# Fitting a minibinder to PTS sugar transporter subunit IIB

The surface we want to cover has two characters. On one side, a helix displays methionine, asparagine, isoleucine and phenylalanine, making a mostly nonpolar patch with an aspartate just beyond it. On the other, loops and a second helix offer arginine, histidines and a glutamate. This surface belongs to PTS sugar transporter subunit IIB from an Elusimicrobiota bacterium.

Here is the target: MIIFRVDDRLIHGQVVENWLAAFSINHIVVSSRAVVSDDMRKNIMKFSVPDGVLLDFIDPPDLSKFIFDNKKNYLVLFESLEDVFLSVESGVRIERLNLGGIHYAKGRNFSMGRVVFLSEAERNILKKLIDAGIDVYMQSIPQEASVKLRCDI

And here is our starting minibinder, 63 residues long: LEEIFKKYGFTEEEAQFLRTLFPGIKRLVEAYEADGTEESLEDAAFFRRAPARNFRALLRRRQ

Computed backbone of the complex, before any changes:
């Protein structure tokens, strides 16, 4: 089983305490251009993940080359919609995409909920992903009801 | 902290990397505490406890 999630905080309490347990995740793949070149962020994440959970960092264009083991439960974390788009363009097949958190920052003026704020560029990427047939849904934690996104965003 | 690195056989590269880890965590925690939302305060608490726990586990394994 593979869960694809966008979360601009990547590995934090919601992931470790909610998502890993709810889906018995035993392997996390972090796919972020910024993280693959940032040893400090990698180390913080390595020391935040529980024992027994594997952690890999993969540049988004290279994610299509990663071999998923069908006996494992994966959480694939993207830092941004741009990273998702690069992975999809490079050949990653995504049926469903969880929009877990894109927190407010300067330039993210399109609000879609409490934890999803988009720039104009990010909104355009999201439209392209939905138009390509990806089932995009907002859900911060597994106990929360999911909200499907439509092309008219 | 230097005595621990010598006792458990950390290389100088490993020790230097670990010396930078905890200040990085401190800066992250301070940023989330300054943001002040309930989610950010929960994340600050998470980052205070999880890396420290895993570092103590690392030390036990190297004994």
């Amino acid at each position: 089983m593979i869960i694809f999630r966008v979360d601009d905080r990547l590995i934090h309490g919601q992931v470790v305490e909610n998502w890993l347990a709810a889906f018995s995740i035993n392997h996390i793949v972090v796919s972020s251009r910024a993280v693959v070149s940032d040893d400090m962020r990698k180390n913080i994440m390595k020391f935040s993940v529980p024992d027994g959970v594997l952690l890999d960092f993969i540049d988004p264009p290279d994610l299509s080359k990663f071999i998923f083991d069908n006996k494992k439960n994966y959480l694939v974390l993207f830092e941004s919609l741009e990273d998702v788009f690069l992975s999809v363009e490079s050949g990653v097949r995504i049926e469903r995409l969880n929009l877990g958190g894109i927190h407010y920052a300067k330039g993210r003026n399109f609000s879609m909920g409490r934890v999803v704020f988009l720039s104009e560029a990010e909104r355009n990427i999201l439209k392209k992903l939905i138009d390509a047939g990806i089932d995009v849904y907002m859900q911060s934690i597994p106990q929360e009801a999911s909200v499907k996104l439509r092309c008219d965003i | 902290l230097e005595e621990i690195f010598k006792k458990y056989g950390f290389t100088e590269e490993e020790a230097q990397f670990l010396r930078t880890l905890f200040p990085g965590i401190k800066r992250l925690v301070e940023a989330y505490e300054a943001d002040g939302t309930e989610e950010s305060l929960e994340d600050a608490a998470f980052f205070r406890r999880a890396p420290a726990r895993n570092f103590r586990a690392l030390l036990r394994r190297r004994q």

The binder's helix 2 lies mainly against the target's N43, I44 and F47, while its helix 3 stretches from the target's R9 and H103 across to D51. Both chains have an F47, so I will always say which I mean.

The structures here, and every verdict on whether a change helps, hurts or makes no difference, come from computation rather than measurement. Each trial makes substitutions in the best design so far, which we will call the parent.

## Around the target's N43 and R9

Trial 1 is F17V, in the binder's helix 2, and it is predicted to diminish binding greatly. In the parent, F17 rests against the target's N43. Valine is nonpolar too, but it is shorter and less comfortable in a helix, so it may fail to cover that spot. The variant cannot be placed on the target with confidence, which leaves us no new contacts to inspect.

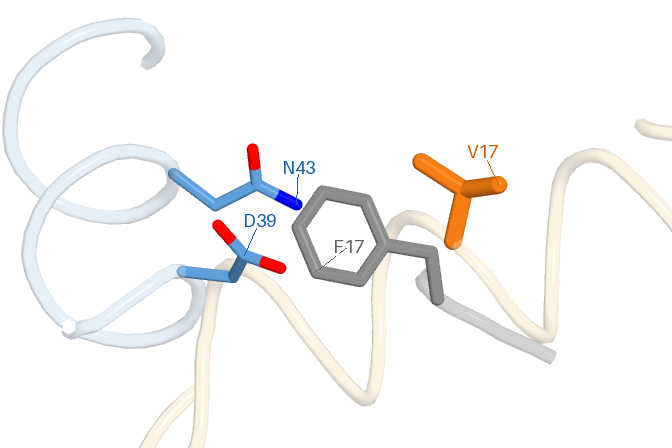
F17V is laid onto the parent's pose near the target's D39 and N43, with the old side chain gray, the new one orange and the target's residues blue. The close-ups each come from a single predicted structure, whose polar contacts are dashed; some don't hold up in repeat predictions, and the text doesn't count them.

Trial 2, E39P/D43E in helix 3, is computed to be highly unfavorable. The parent's E39 hydrogen-bonds to the target's H103. Its D43 forms a salt bridge with the target's R9 and hydrogen-bonds to H12 and the backbone of G13. Proline cannot make the bond to H103, and glutamate's extra carbon could push the charge out of register. No reliable binding arrangement emerges, and we cannot divide the blame between the substitutions.

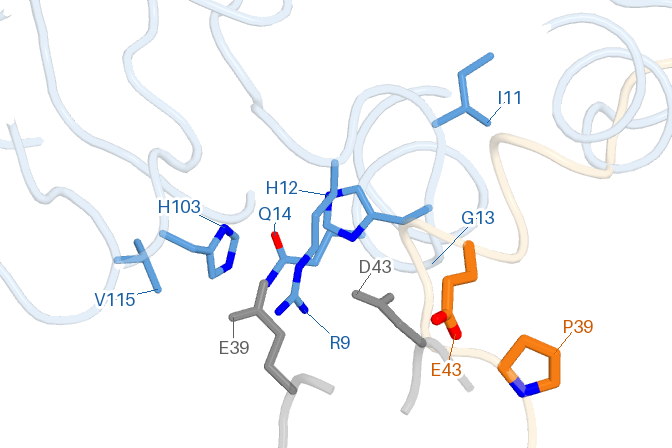
E39P/D43E is overlaid on the parent's pose, with target residues including R9, H12, G13 and H103.

In trial 3, Y32D is predicted to destabilize the complex severely. The parent's Y32, in helix 2, leans on the target's R9. You might expect an aspartate to pair well with arginine, yet the variant has no dependable placement. Perhaps it is too short to reach, or its charge is unwelcome near the binder's own acidic residues.

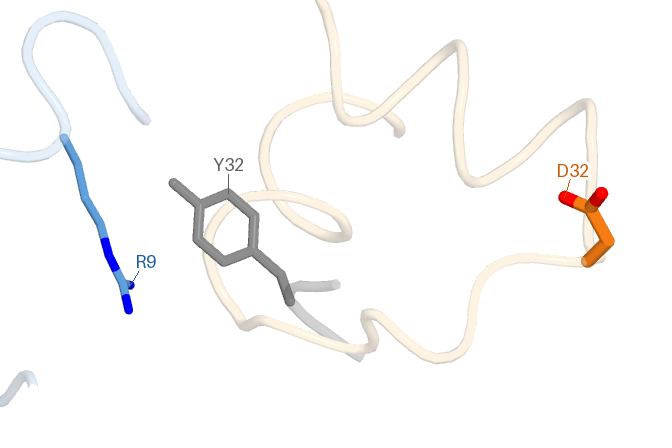
Y32D is shown on the parent's pose beside the target's R9.

Trial 4 combines E39T/F47T in helix 3, and predicted affinity is far lower. In the parent, E39 engages the target's H103, and the binder's F47 lies across the target's H12 and I44. Threonine has neither glutamate's reach nor phenylalanine's broad face. Either loss could matter, but how this variant would sit remains uncertain.

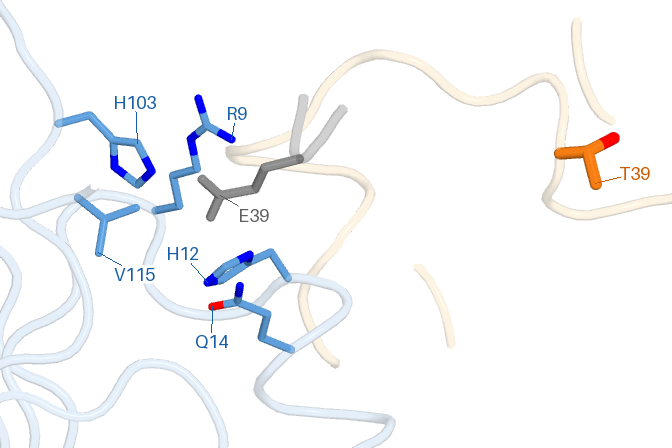
E39T is superimposed on the parent's pose among target residues including R9, H12 and H103.

Trial 5, F17K, is computed to be strongly unfavorable. Lysine has the length that valine lacks, but it offers the target's N43 a flexible, charged chain in place of a flat ring. Again there is no trustworthy model of the contacts, and length alone seems insufficient here.

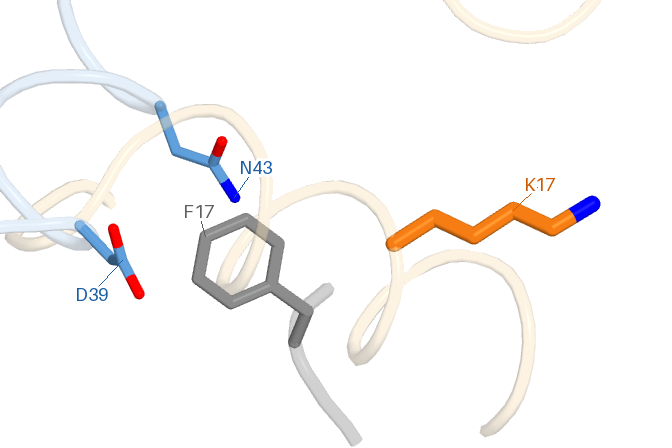
F17K is laid onto the parent's pose near the target's D39, N43 and K46.

With E39K in trial 6, predicted affinity is much lower. The substitution reverses the charge of the side chain that hydrogen-bonds to the target's H103, and the binder's position becomes uncertain. A plausible reading is that lysine both removes a hydrogen-bond acceptor and brings positive charge near the target's R9. Position 39 changes alone this time, so we can see that it is sensitive in its own right.

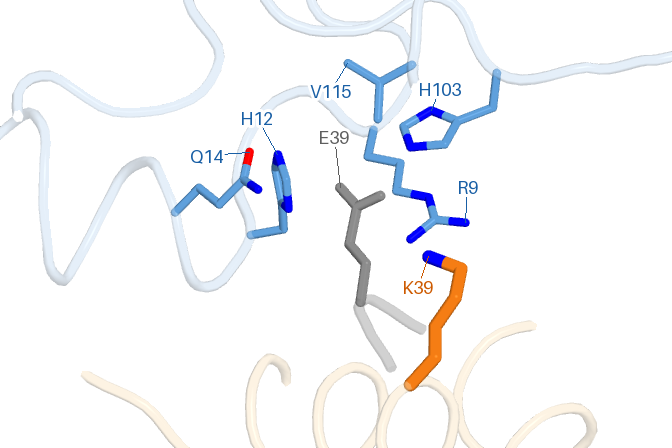
E39K appears on the parent's pose with target residues including R9, H12 and H103.

Trial 7 is F17Y, which is predicted to diminish binding sharply. Tyrosine keeps the ring that meets the target's N43 and adds only a hydroxyl, yet no convincing placement results. Being aromatic is apparently not enough either. Taken with valine and lysine, this suggests a preference for phenylalanine's particular shape and nonpolar tip.

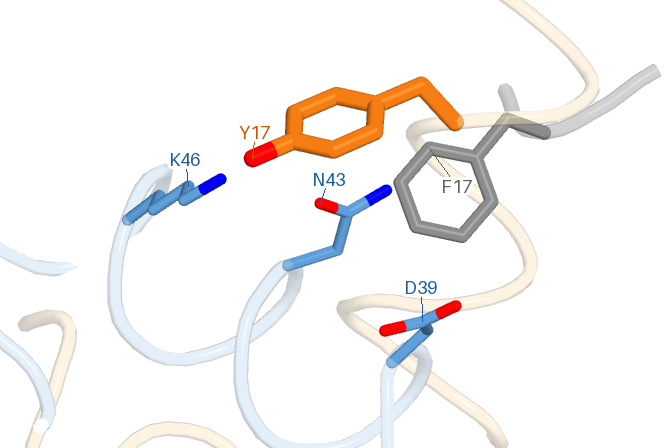
F17Y is overlaid on the parent's pose beside the target's D39, N43 and K46.

Trial 8, F17L/F46H, is predicted to destabilize the complex greatly. The parent's F46, in helix 3, spreads over the target's H12, G13, V16 and S48. Histidine is smaller and more polar and may fill that space poorly, while leucine removes the ring beside the target's N43. The new contacts are unresolved, and either substitution could account for the loss. Our parent is still the starting design.

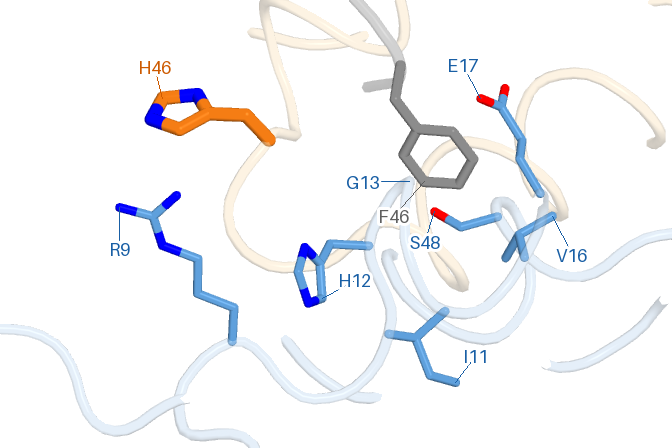
F46H is shown on the parent's pose among target residues including H12, G13, V16 and S48.

## Along the binder's helix 2

In trial 9, G24A is predicted to boost binding. Glycine only grazes the target's M40 and I44, whereas alanine's methyl group settles against M40. Elsewhere, the binder's F22 gains contact with the target's F47, and the binder's F46 with the target's E17. Alanine also favors a helix more than glycine does, so packing and a steadier backbone may both contribute. We carry A24 forward.

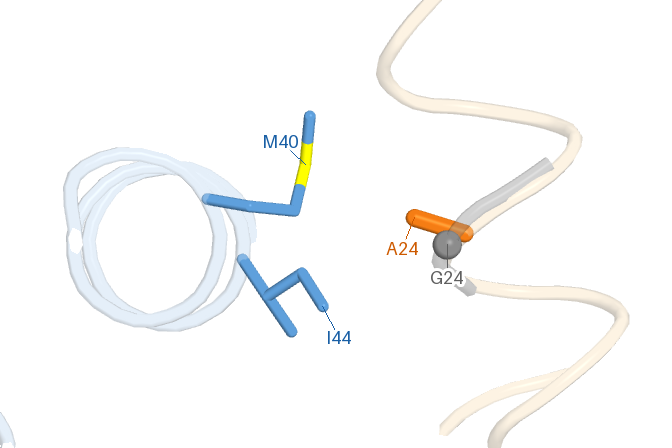
G24A is shown beside the target's M40 and I44.

Trial 10 enlarges the same side chain with A24I, and predicted affinity is lower. Isoleucine still touches the target's M40, but the binder's F47 loses its contact with the target's I44. The branched side chain may prop the surfaces apart, in a space that a methyl group fills adequately. Alanine stays.

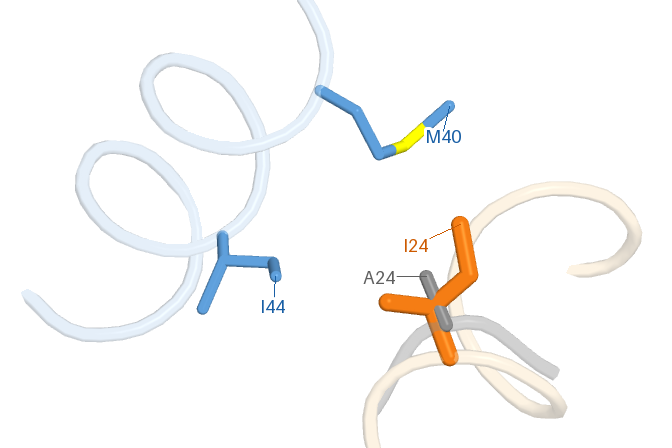
A24I is shown with the target's M40 and I44.

Trial 11, Y32Q, is computed to be favorable. Tyrosine's contact with the target's R9 disappears, and glutamine makes no lasting contact of its own. However, the binder's E39 now lies against R9, its A50 meets the target's S48, and its N54 hydrogen-bonds to the backbone of the target's V49. In exchange, the binder's I25 and F46 lose touch with the target's F47 and E17, respectively.

Removing the ring may let helix 3 seat differently. Aspartate removes the ring as well, so glutamine's neutrality or its greater liking for helices presumably matters too. Q32 joins the parent.

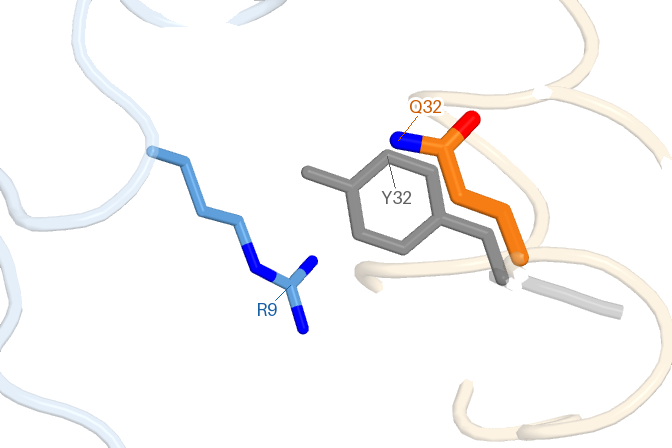
Y32Q is shown alongside the target's R9.

## The salt bridges to the target's E17 and D51

Trial 12 is R49A, in helix 3, and it is predicted to diminish binding greatly. Arginine forms a salt bridge with the target's E17, while alanine finds no consistent partner. The binder also loses the contacts from A50, N54 and F55 to the target's S48, V49 backbone and F47, respectively. A new salt bridge from its D35 to the target's R9, and packing of its N54 on the target's F47, do not compensate. I infer that R49 helps hold the helix in register.

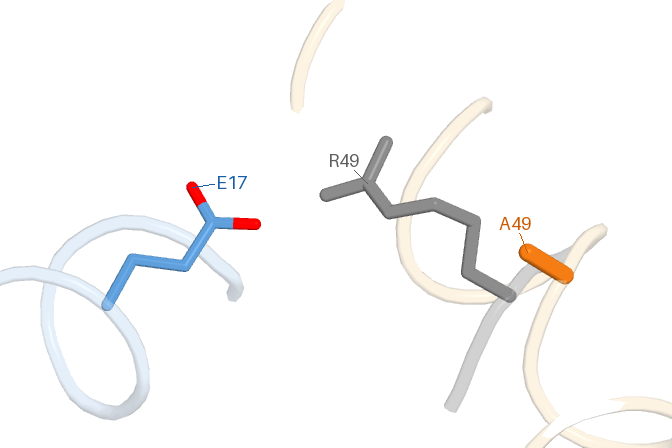
R49A is shown with the target's E17.

For R61V in trial 13, predicted affinity is far lower. R61, near the end of helix 3, pairs with the target's D51, and valine keeps no stable contact with the target. The binder's N54 again picks up packing on the target's F47, and the same A50, N54 and F55 contacts vanish as with R49A. That shared pattern suggests the salt bridges secure the stretch of helix between them. Both arginines stay.

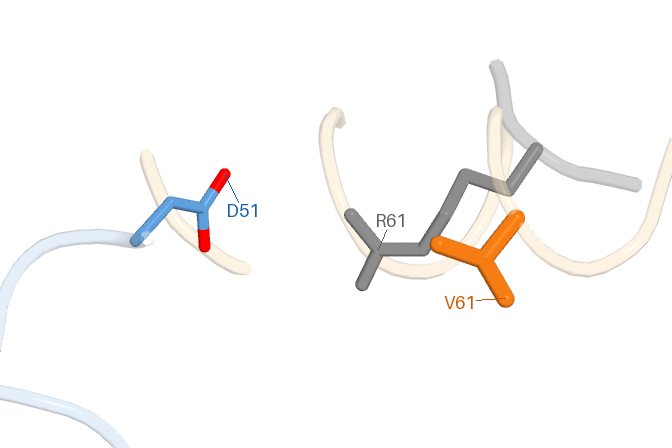
R61V is shown with the target's D51.

## Around the target's F47

Trial 14, L18Y in helix 2, is predicted to stabilize the complex. Leucine and tyrosine both lie against the target's F47, and no other contact changes. An aromatic neighbor may suit that ring, but the contacts alone do not explain the gain. We keep Y18.

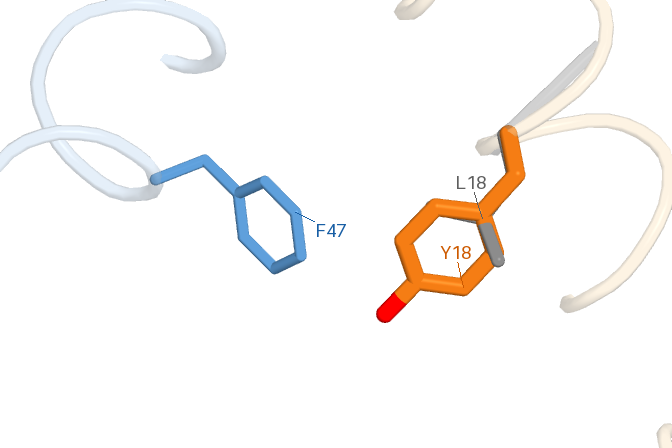
L18Y is shown next to the target's F47.

Trial 15, Y18L/P51A, leaves predicted affinity about the same. The restored leucine still meets the target's F47. In helix 3, proline merely brushes the target's F47 and S48, whereas alanine sits against that ring. The binder's L58 gains contact with the ring as its F55 loses it, and the binder's F46 and F47 reach the target's E17 and S48, respectively. Since tyrosine was preferred to leucine on its own, P51A may be offsetting the reversal. The parent is unchanged.

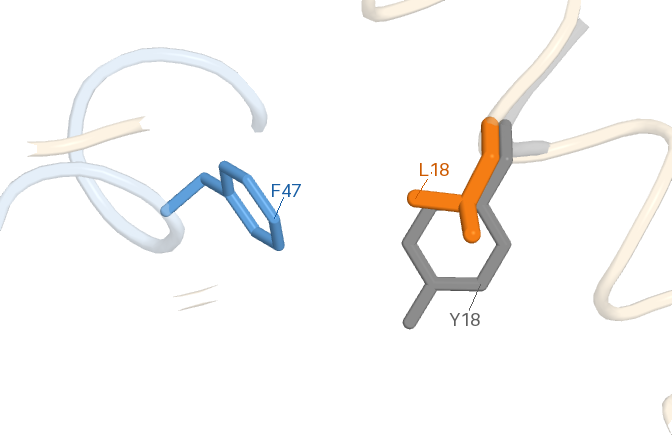
Y18L is shown next to the target's F47.

In trial 16, P51S/F55W is predicted to boost binding. Serine rests against the target's F47 where proline hardly reached it, and tryptophan maintains position 55's contact with a larger ring. The binder's I25 regains the target's F47 while its Y18 loses it, and the binder's F46 and F47 add the target's E17 and S48, respectively. Removing proline may relax helix 3, and tryptophan may cover more surface, but neither substitution is tested alone. Both are carried forward.

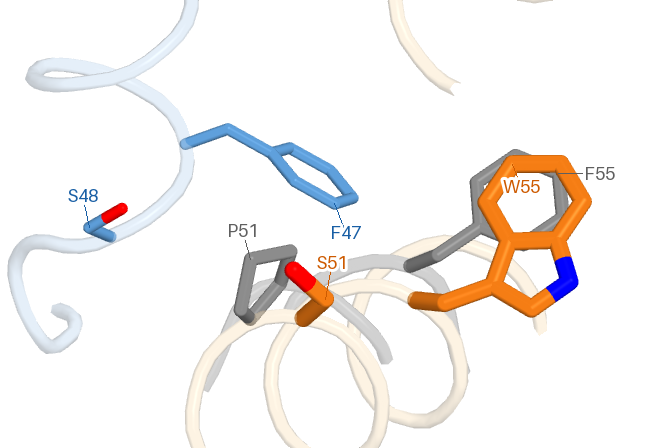
P51S/F55W is shown with the target's F47 and S48.

## The interface as a whole

The best design overall is the one from trial 16. It carries L18Y/G24A/Y32Q/P51S/F55W, its interface is confidently modelled, and its predicted affinity is far higher than that of the starting design.

Here is its sequence: LEEIFKKYGFTEEEAQFYRTLFPAIKRLVEAQEADGTEESLEDAAFFRRASARNWRALLRRRQ

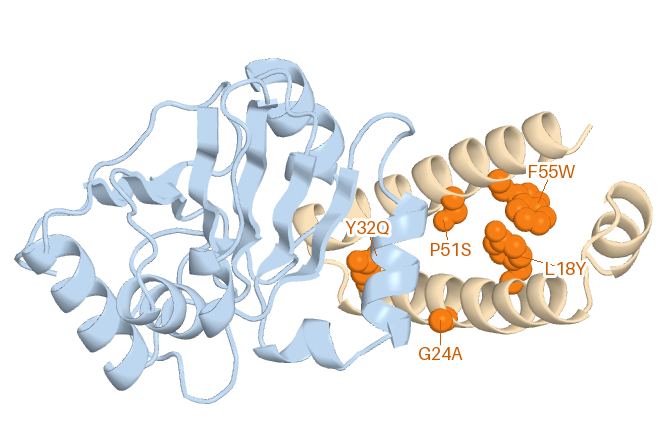
The whole final complex is shown with the target pale blue, the binder pale orange and the side chains that differ from the start as orange spheres.

So what does this target want? On the polar side, the predictions favor keeping complementary charges: binder arginines at 49 and 61 for the target's E17 and D51, and glutamate at 39 beside the target's H103 and R9. The binder's S40 and D43 also engage R9, although S40 is never varied and D43 changes only in company.

For packing, they favor phenylalanine at binder position 17 against the target's N43, and a small alanine at 24 against the target's M40. The binder's F46 and F47 cover the middle of the site, though the case for keeping them rests on paired substitutions. The target's F47 is surrounded by the binder's L21, F22, I25, S51, N54 and W55, with serine and tryptophan favored as a pair. Tyrosine at 18 and neutral glutamine at 32 are favored when introduced, even though neither ends up in steady contact with the target.

The predictions argue against trading either arginine for a short nonpolar residue, putting lysine at 39 or aspartate at 32, crowding position 24 with isoleucine, or replacing the binder's F17, even with something as similar as tyrosine.